Engineer: The target is the flagellar FliJ protein from Caldimonas: MHPSLQPLMLALEVAERDRDQAQSTVLRLRHQMEAAQSQARQLEDYRRDYQQRWGERFQTQGSVQIMHCYHGFMSRLDQAGTHQQAAVQRIQHHLDQAVQVLREREMRAASIRKLIERRQNEIDKARSRQEQKLTDEQASRIAWARRAAGSNDLAIA

The starting minibinder is: MSPADERMERAFDYIEQNIRFNKEVFAEDLAAARASGASDDEREAAEAFYELLKLTDDLKELRALRREWRALMRELRKDPEFRRRLFD

Backbone model:
């Protein structure tokens, strides 16, 4: 590995590790969002089921104590549903921020990869020019040696 | 305890587990941000959110809901007509 690439390769390793960590955070938040949304739907379903199943019967057939307990439970269940919807919105906000962090880390890694490509291309071009220069110098040296050998042959002769 | 009561108790347990799981995930994200050398802004945002989660009393609210549901069930069991319907 060319020594001038080593700092860039280390920077890429760090950037890719950071990107992988950001991706793990996004995946955790997506799972948490799915759970929170399911919980919010469950609370809403319970509220509707109890209101539909019990509401009419308690209004026509319920004792004062049954009606009091039903209203207390339904009020608290509605409050829990409202709090869970707020929790879903908070998780969505953090998920959006985590996705932005992931995008930034992906861009940083991509930028470093482009720098490595440009540096490798510069190294390859310099090596190709040096190889051509050495080939041209060898050909010139061979032509000179043939001319000198021809001159020496004539003098001997 | 009726099959319907048991299903509702399991639902309360499930909600409580989800609340605890969510708090654990954010605590793990904060610890990871501190360990990874995340930027000062990212670390500060994670710390502020974690402190907000500690101030949230979702478990207290869930337990109050459980108490009121149990009070309703006790009153329903006292009435023979409604008690029979708890097993359906």
């Amino acid at each position: 590995m060319h020594p001038s690439l080593q700092p860039l390769m280390l920077a890429l390793e760090v950037a890719e590790r950071d990107r992988d960590q950001a991706q793990s955070t996004v995946l955790r938040l997506r799972h948490q969002m799915e759970a929170a949304q399911s919980q919010a739907r469950q609370l809403e379903d319970y509220r509707r089921d109890y209101q539909q199943r019990w509401g009419e019967r308690f209004q026509t057939q319920g004792s004062v104590q049954i009606m009091h307990c039903y209203h207390g439970f339904m009020s608290r269940l509605d409050q829990a549903g409202t709090h869970q919807q707020a929790a879903v919105q908070r998780i969505q906000h953090h998920l959006d921020q985590a996705v932005q962090v992931l995008r930034e880390r992906e861009m940083r890694a991509a930028s470093i990869r482009k720098l490595i490509e440009r540096r490798q291309n510069e190294i390859d071009k310099a090596r190709s020019r040096q190889e051509q220069k050495l080939t041209d110098e060898q050909a010139s040296r061979i032509a000179w040696a043939r001319r000198a050998a021809g001159s020496n042959d004539l003098a001997i002769a | 305890m009726s099959p319907a009561d048991e299903r509702m108790e399991r639902a309360f347990d499930y909600i409580e587990q989800n609340i605890r799981f969510n708090k654990e995930v954010f605590a793990e994200d904060l610890a990871a941000a501190r360990a990874s050398g995340a930027s000062d802004d990212e670390r500060e945002a994670a710390e502020a959110f974690y402190e907000l989660l500690k101030l949230t009393d979702d478990l207290k609210e869930l337990r109050a809901l459980r108490r009121e549901w149990r009070a309703l069930m006790r009153e329903l069991r006292k009435d023979p007509e409604f008690r029979r319907r708890l097993f359906d």

Analyst: Every structure and outcome here is a model's prediction, with no experimental test behind it.

Engineer: What does R85V, in binder helix 3, do?

Analyst: It scores level with the start, which remains the working design. A long cation becomes a short hydrophobe, but neither version has a reliable placement on the target.

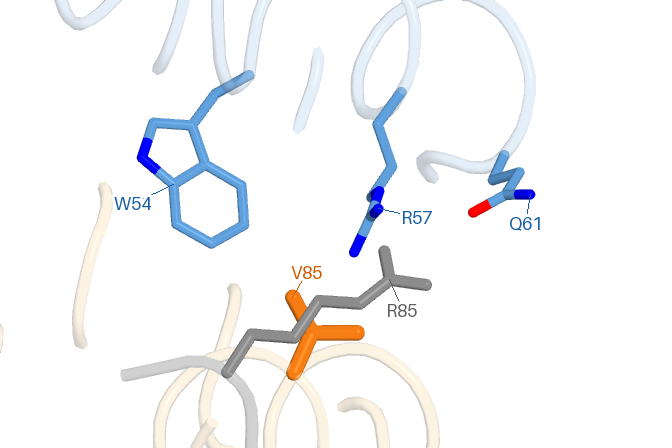
Binder mutation R85V, with the old side chain gray, the new one orange, and target W54, R57 and Q61 blue. These views use one predicted model apiece and draw its polar contacts as dashes; the text follows the consensus of the predictions, so the two can differ.

Engineer: And F26H, in helix 1?

Analyst: The score is about the same. The ring becomes more polar, and the binding geometry stays uncertain.

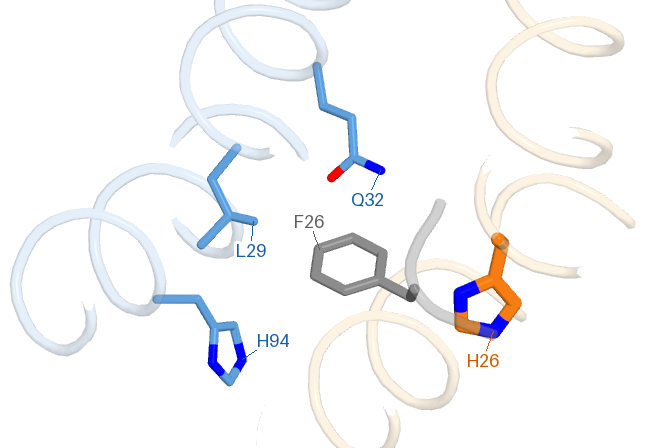
Binder mutation F26H with target L29, Q32 and H94.

Engineer: What about A11M, in the same helix?

Analyst: It roughly ties with the start. The longer, flexible side chain yields no dependable pose.

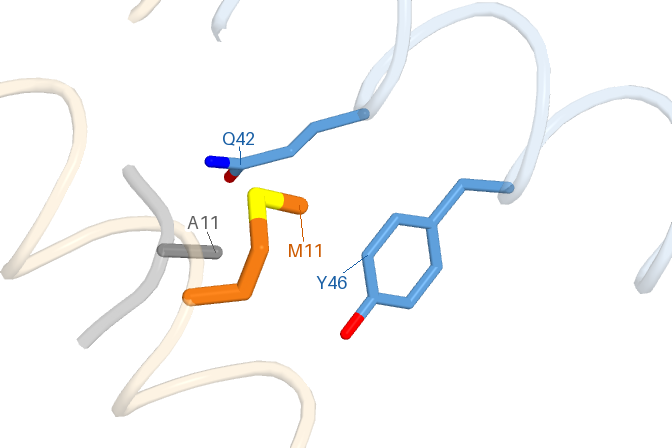
Binder mutation A11M with target Q42 and Y46.

Engineer: How does E81F fare, in helix 3?

Analyst: It also scores on a par. Trading an acid for an aromatic ring leaves the placement unresolved.

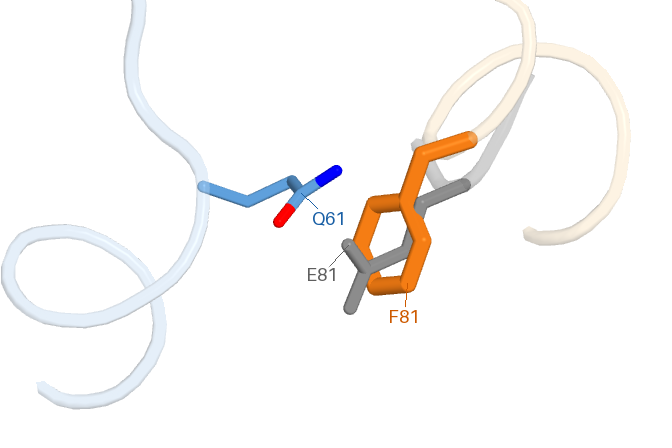
Binder mutation E81F with target Q61.

Engineer: And Y14R, in helix 1?

Analyst: The score is essentially unchanged. With either the aromatic ring or the positive charge, there are no trustworthy contacts to interpret.

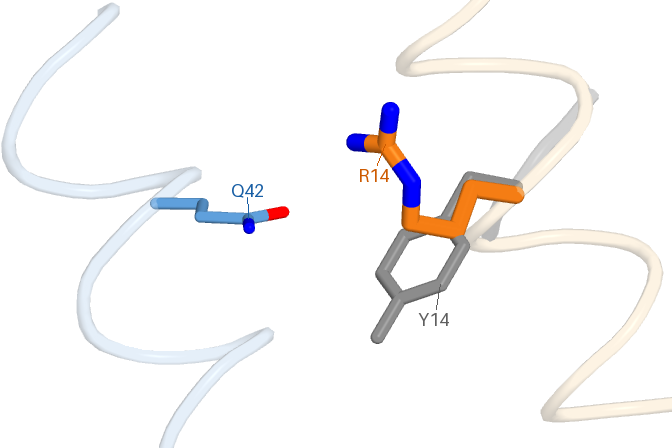
Binder mutation Y14R with target Q42.

Engineer: What happens with F26T?

Analyst: This mutant scores below the start. A large ring gives way to a small polar group, but without a reliable pose, contacts cannot explain the drop.

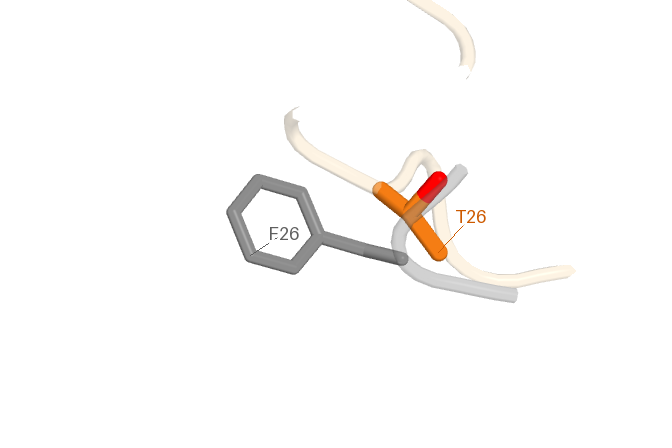
Binder mutation F26T, with the old binder overlaid on the new pose.

Engineer: And F26L?

Analyst: It scores below the start too, despite staying hydrophobic. Since histidine is tolerated, a flat ring may matter here, though none of these versions docks convincingly.

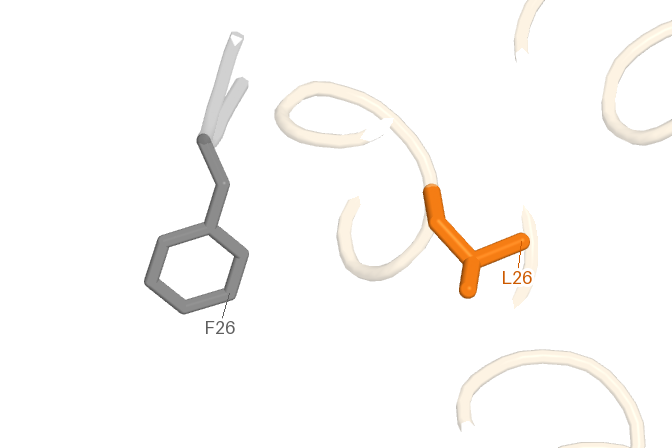
Binder mutation F26L, with the old binder overlaid on the new pose.

Engineer: What does E68D do, in helix 2?

Analyst: It scores above the start and becomes the working design. A credible pose now appears, with binder D68 resting against target F73 and R76 and forming a salt bridge to R76. Aspartate keeps the charge on a side chain one carbon shorter, which may let the helix sit more snugly beside that arginine.

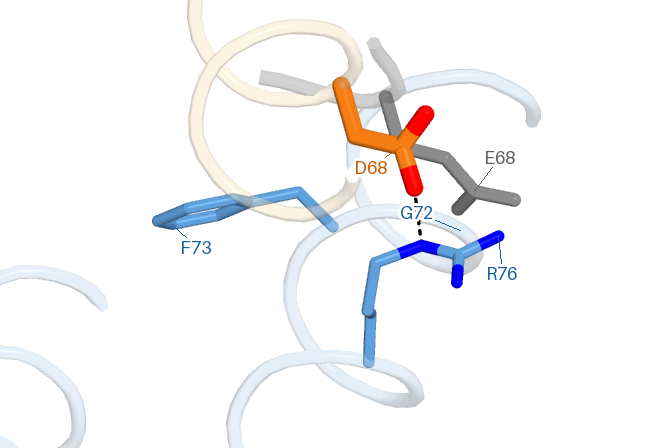
Binder mutation E68D with target G72, F73 and R76.

Engineer: On that background, what about E47Q, also in helix 2?

Analyst: It scores level with the working design and is not kept. The glutamate has no consistent target partner, and the neutral amide only grazes target H94. A like-charge approach between binder R67 and target R76 disappears, with no evident benefit.

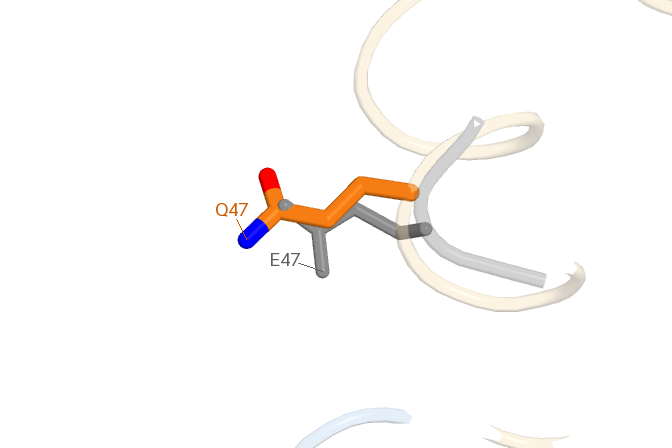
Binder mutation E47Q, with the old binder overlaid on the new pose.

Engineer: And M8L, in helix 1?

Analyst: The two score about equally, so methionine stays. Both side chains lie against target Y46 and Y50, suggesting that either hydrophobe suits these rings. Elsewhere, binder L52, W69 and D79 gain contact with target I91, W54 and I66 respectively. Target Y50 loses its hydrogen bond with binder W69 and its packing with binder L72 and M73.

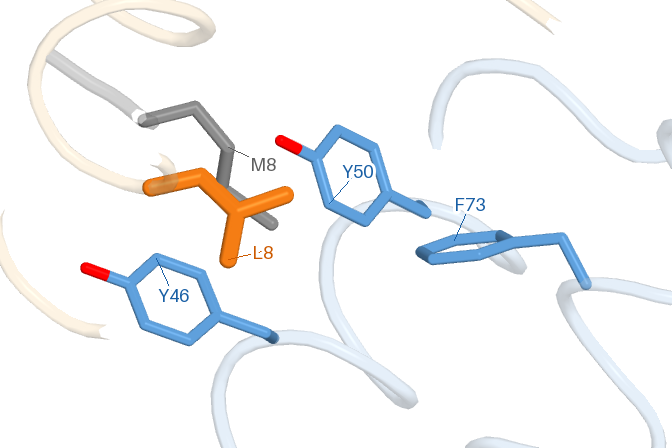
Binder mutation M8L with target Y46, Y50 and F73.

Engineer: How about D58Q, in helix 2?

Analyst: It scores far above the working design and is carried forward with E68D. The aspartate only brushes target Q84, whereas glutamine hydrogen-bonds to it, plausibly because the amide reaches farther and can both donate and accept. Binder E51 also gains a salt bridge with target R90. These gains appear to outweigh the lost packing of binder M73 against target Y50 and binder L76 against target W54.

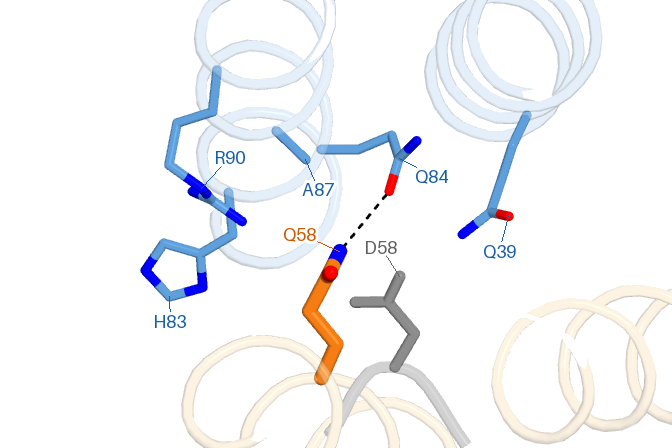
Binder mutation D58Q with target Q39, H83, Q84, A87 and R90.

Engineer: What does E51M do, in that helix?

Analyst: The mutant scores below the working design. Glutamate pairs with target R90, and both hydrogen-bonds to and lies against target H94. Methionine merely skims target R90, I91 and H94. Losing the polar interactions is the likely cost, and a new contact between binder L72 and target F58 does not make up for it.

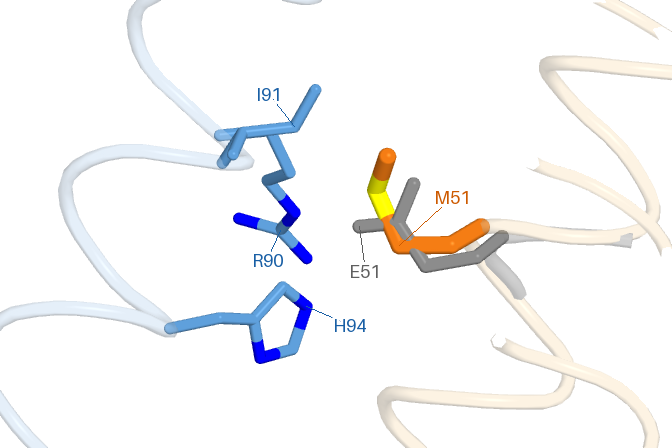
Binder mutation E51M with target R90, I91 and H94.

Engineer: And L72M, farther along helix 2?

Analyst: Its score falls below the working design's. Leucine sits against target C69 and Y70, and methionine keeps those while also reaching Y50 and F73. The contacts alone do not explain the decline, though branched leucine may fit better than a more flexible chain.

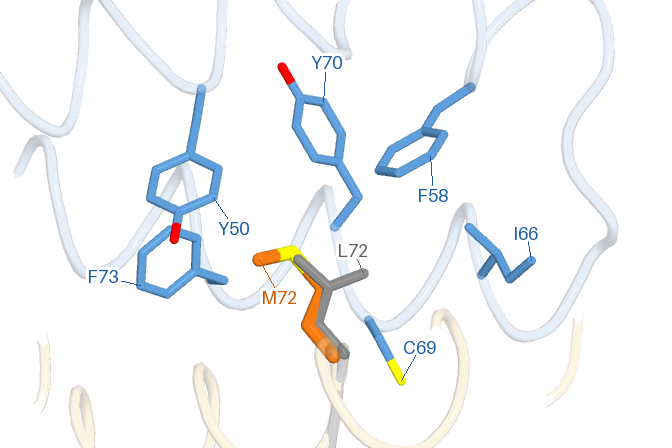
Binder mutation L72M with target Y50, C69, Y70 and F73.

Engineer: What about L65Q, in the same helix?

Analyst: It scores far below the working design. Leucine nestles against target F73, R76 and L77, while glutamine holds no lasting contact and the binder adopts a different pose. This suggests that the largely hydrophobic patch needs a nonpolar partner to anchor the helix.

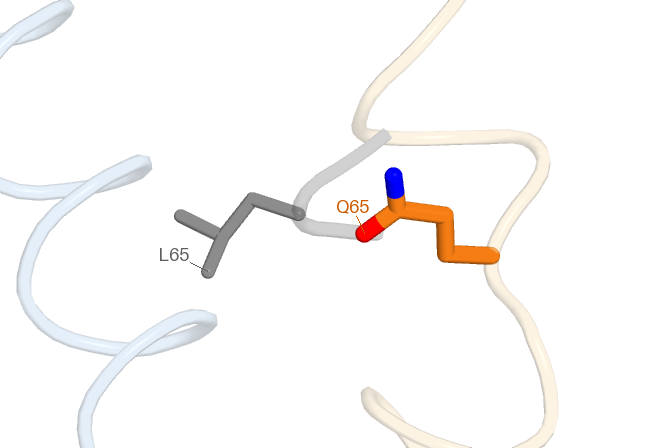
Binder mutation L65Q, with the old binder overlaid on the new pose.

Engineer: How does E75R fare, also in helix 2?

Analyst: It scores about even, and glutamate is retained. The side chain keeps target Q65 and trades I66 for C69, so the sign of its charge seems unimportant. Elsewhere, binder M8 and I15 gain packing with target Y50 and L43 respectively, while binder R7 nears the like-charged target R53. Binder W69 loses its hydrogen bond to target Y50, and binder F82 leaves target W54.

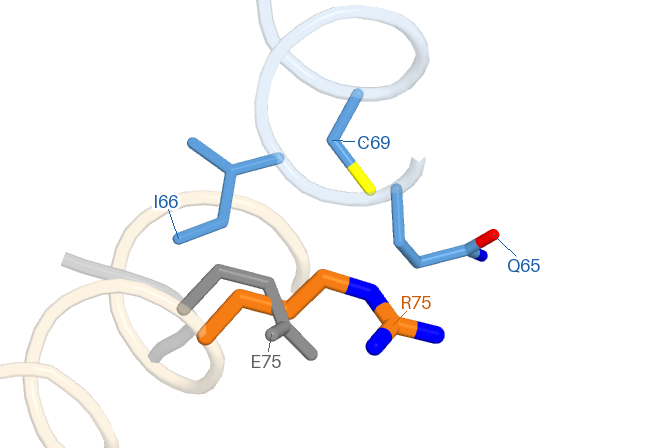
Binder mutation E75R with target Q65, I66 and C69.

Engineer: And L72Y?

Analyst: This one scores far below the working design. Leucine's fit against target C69 and Y70 gives way to a complex with no reliable pose. The bulky ring may not fit there, and together with L72M this suggests a site sensitive to shape.

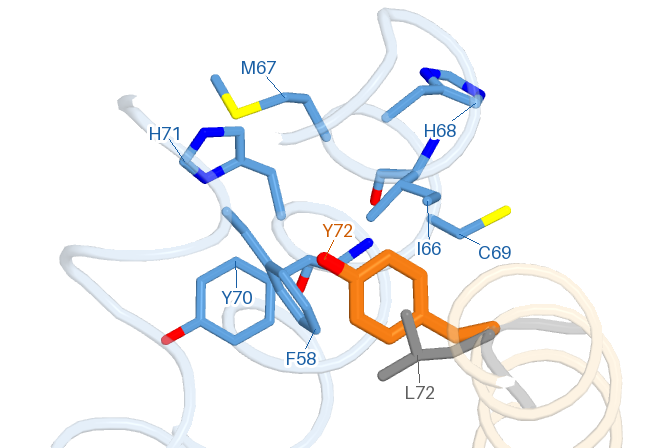
Binder mutation L72Y, overlaid on the earlier design's pose, with target residues including F58, I66, C69 and Y70.

Engineer: What does A11F do, in helix 1?

Analyst: It scores above the working design and is kept. Alanine meets only target Y46, while phenylalanine spans Q42, L43 and Y46, probably covering surface that a methyl group cannot reach. Binder N18 gains a hydrogen bond to target Q39, and binder M8 and W69 pick up packing with target Y50 and W54 respectively. Binder W69 loses its hydrogen bond to target Y50, binder F82 leaves target W54, and binder R85 no longer holds its charge near target R57. The neutral A11M result comes from the starting background, so it is no direct comparison of methionine with phenylalanine.

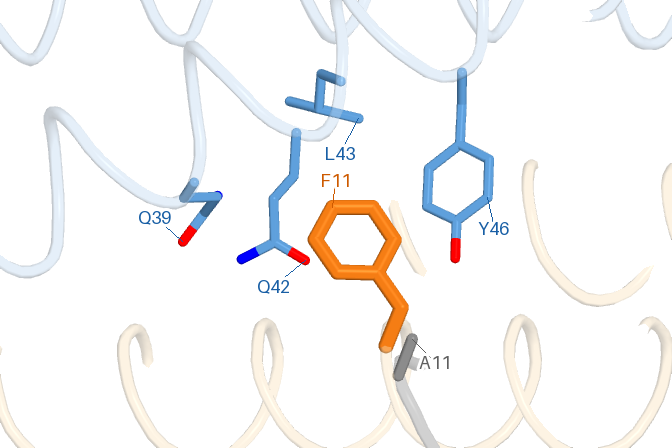
Binder mutation A11F with target Q39, Q42, L43 and Y46.

Engineer: Which design is best overall?

Analyst: The one carrying E68D, D58Q and A11F, which scores far above the start and has a confidently predicted interface. Its sequence is: MSPADERMERFFDYIEQNIRFNKEVFAEDLAAARASGASDDEREAAEAFYELLKLTDQLKELRALRRDWRALMRELRKDPEFRRRLFD

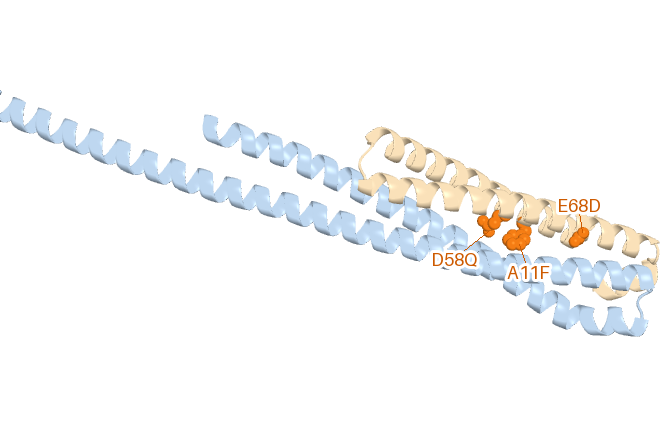
The whole final complex, with the target pale blue, the binder pale orange, and side chains that differ from the start as orange spheres.

Engineer: So what does this target want from a binder?

Analyst: The predictions favor hydrophobic anchors on helix 2, supported by polar side chains of suitable length. The anchors are binder L65, against target F73, R76 and L77, and binder L72, against target C69 and Y70. The favored polar residues are a short acid at binder position 68 for target R76, glutamine at 58 for target Q84, and glutamate at 51 for target R90 and H94.

On helix 1, they favor an aromatic ring at binder position 11 and accept methionine or leucine at 8, with both positions facing target Y46. Binder W69, F82, L86 and F87 together cover the region around target W54 and F58, though no mutant probes their importance.

The changes to avoid, by these predictions, are a polar residue like glutamine at binder position 65, methionine or tyrosine at 72, and loss of the acid at 51. More tentatively, they favor keeping a ring at 26, where phenylalanine meets target H94 in the final model.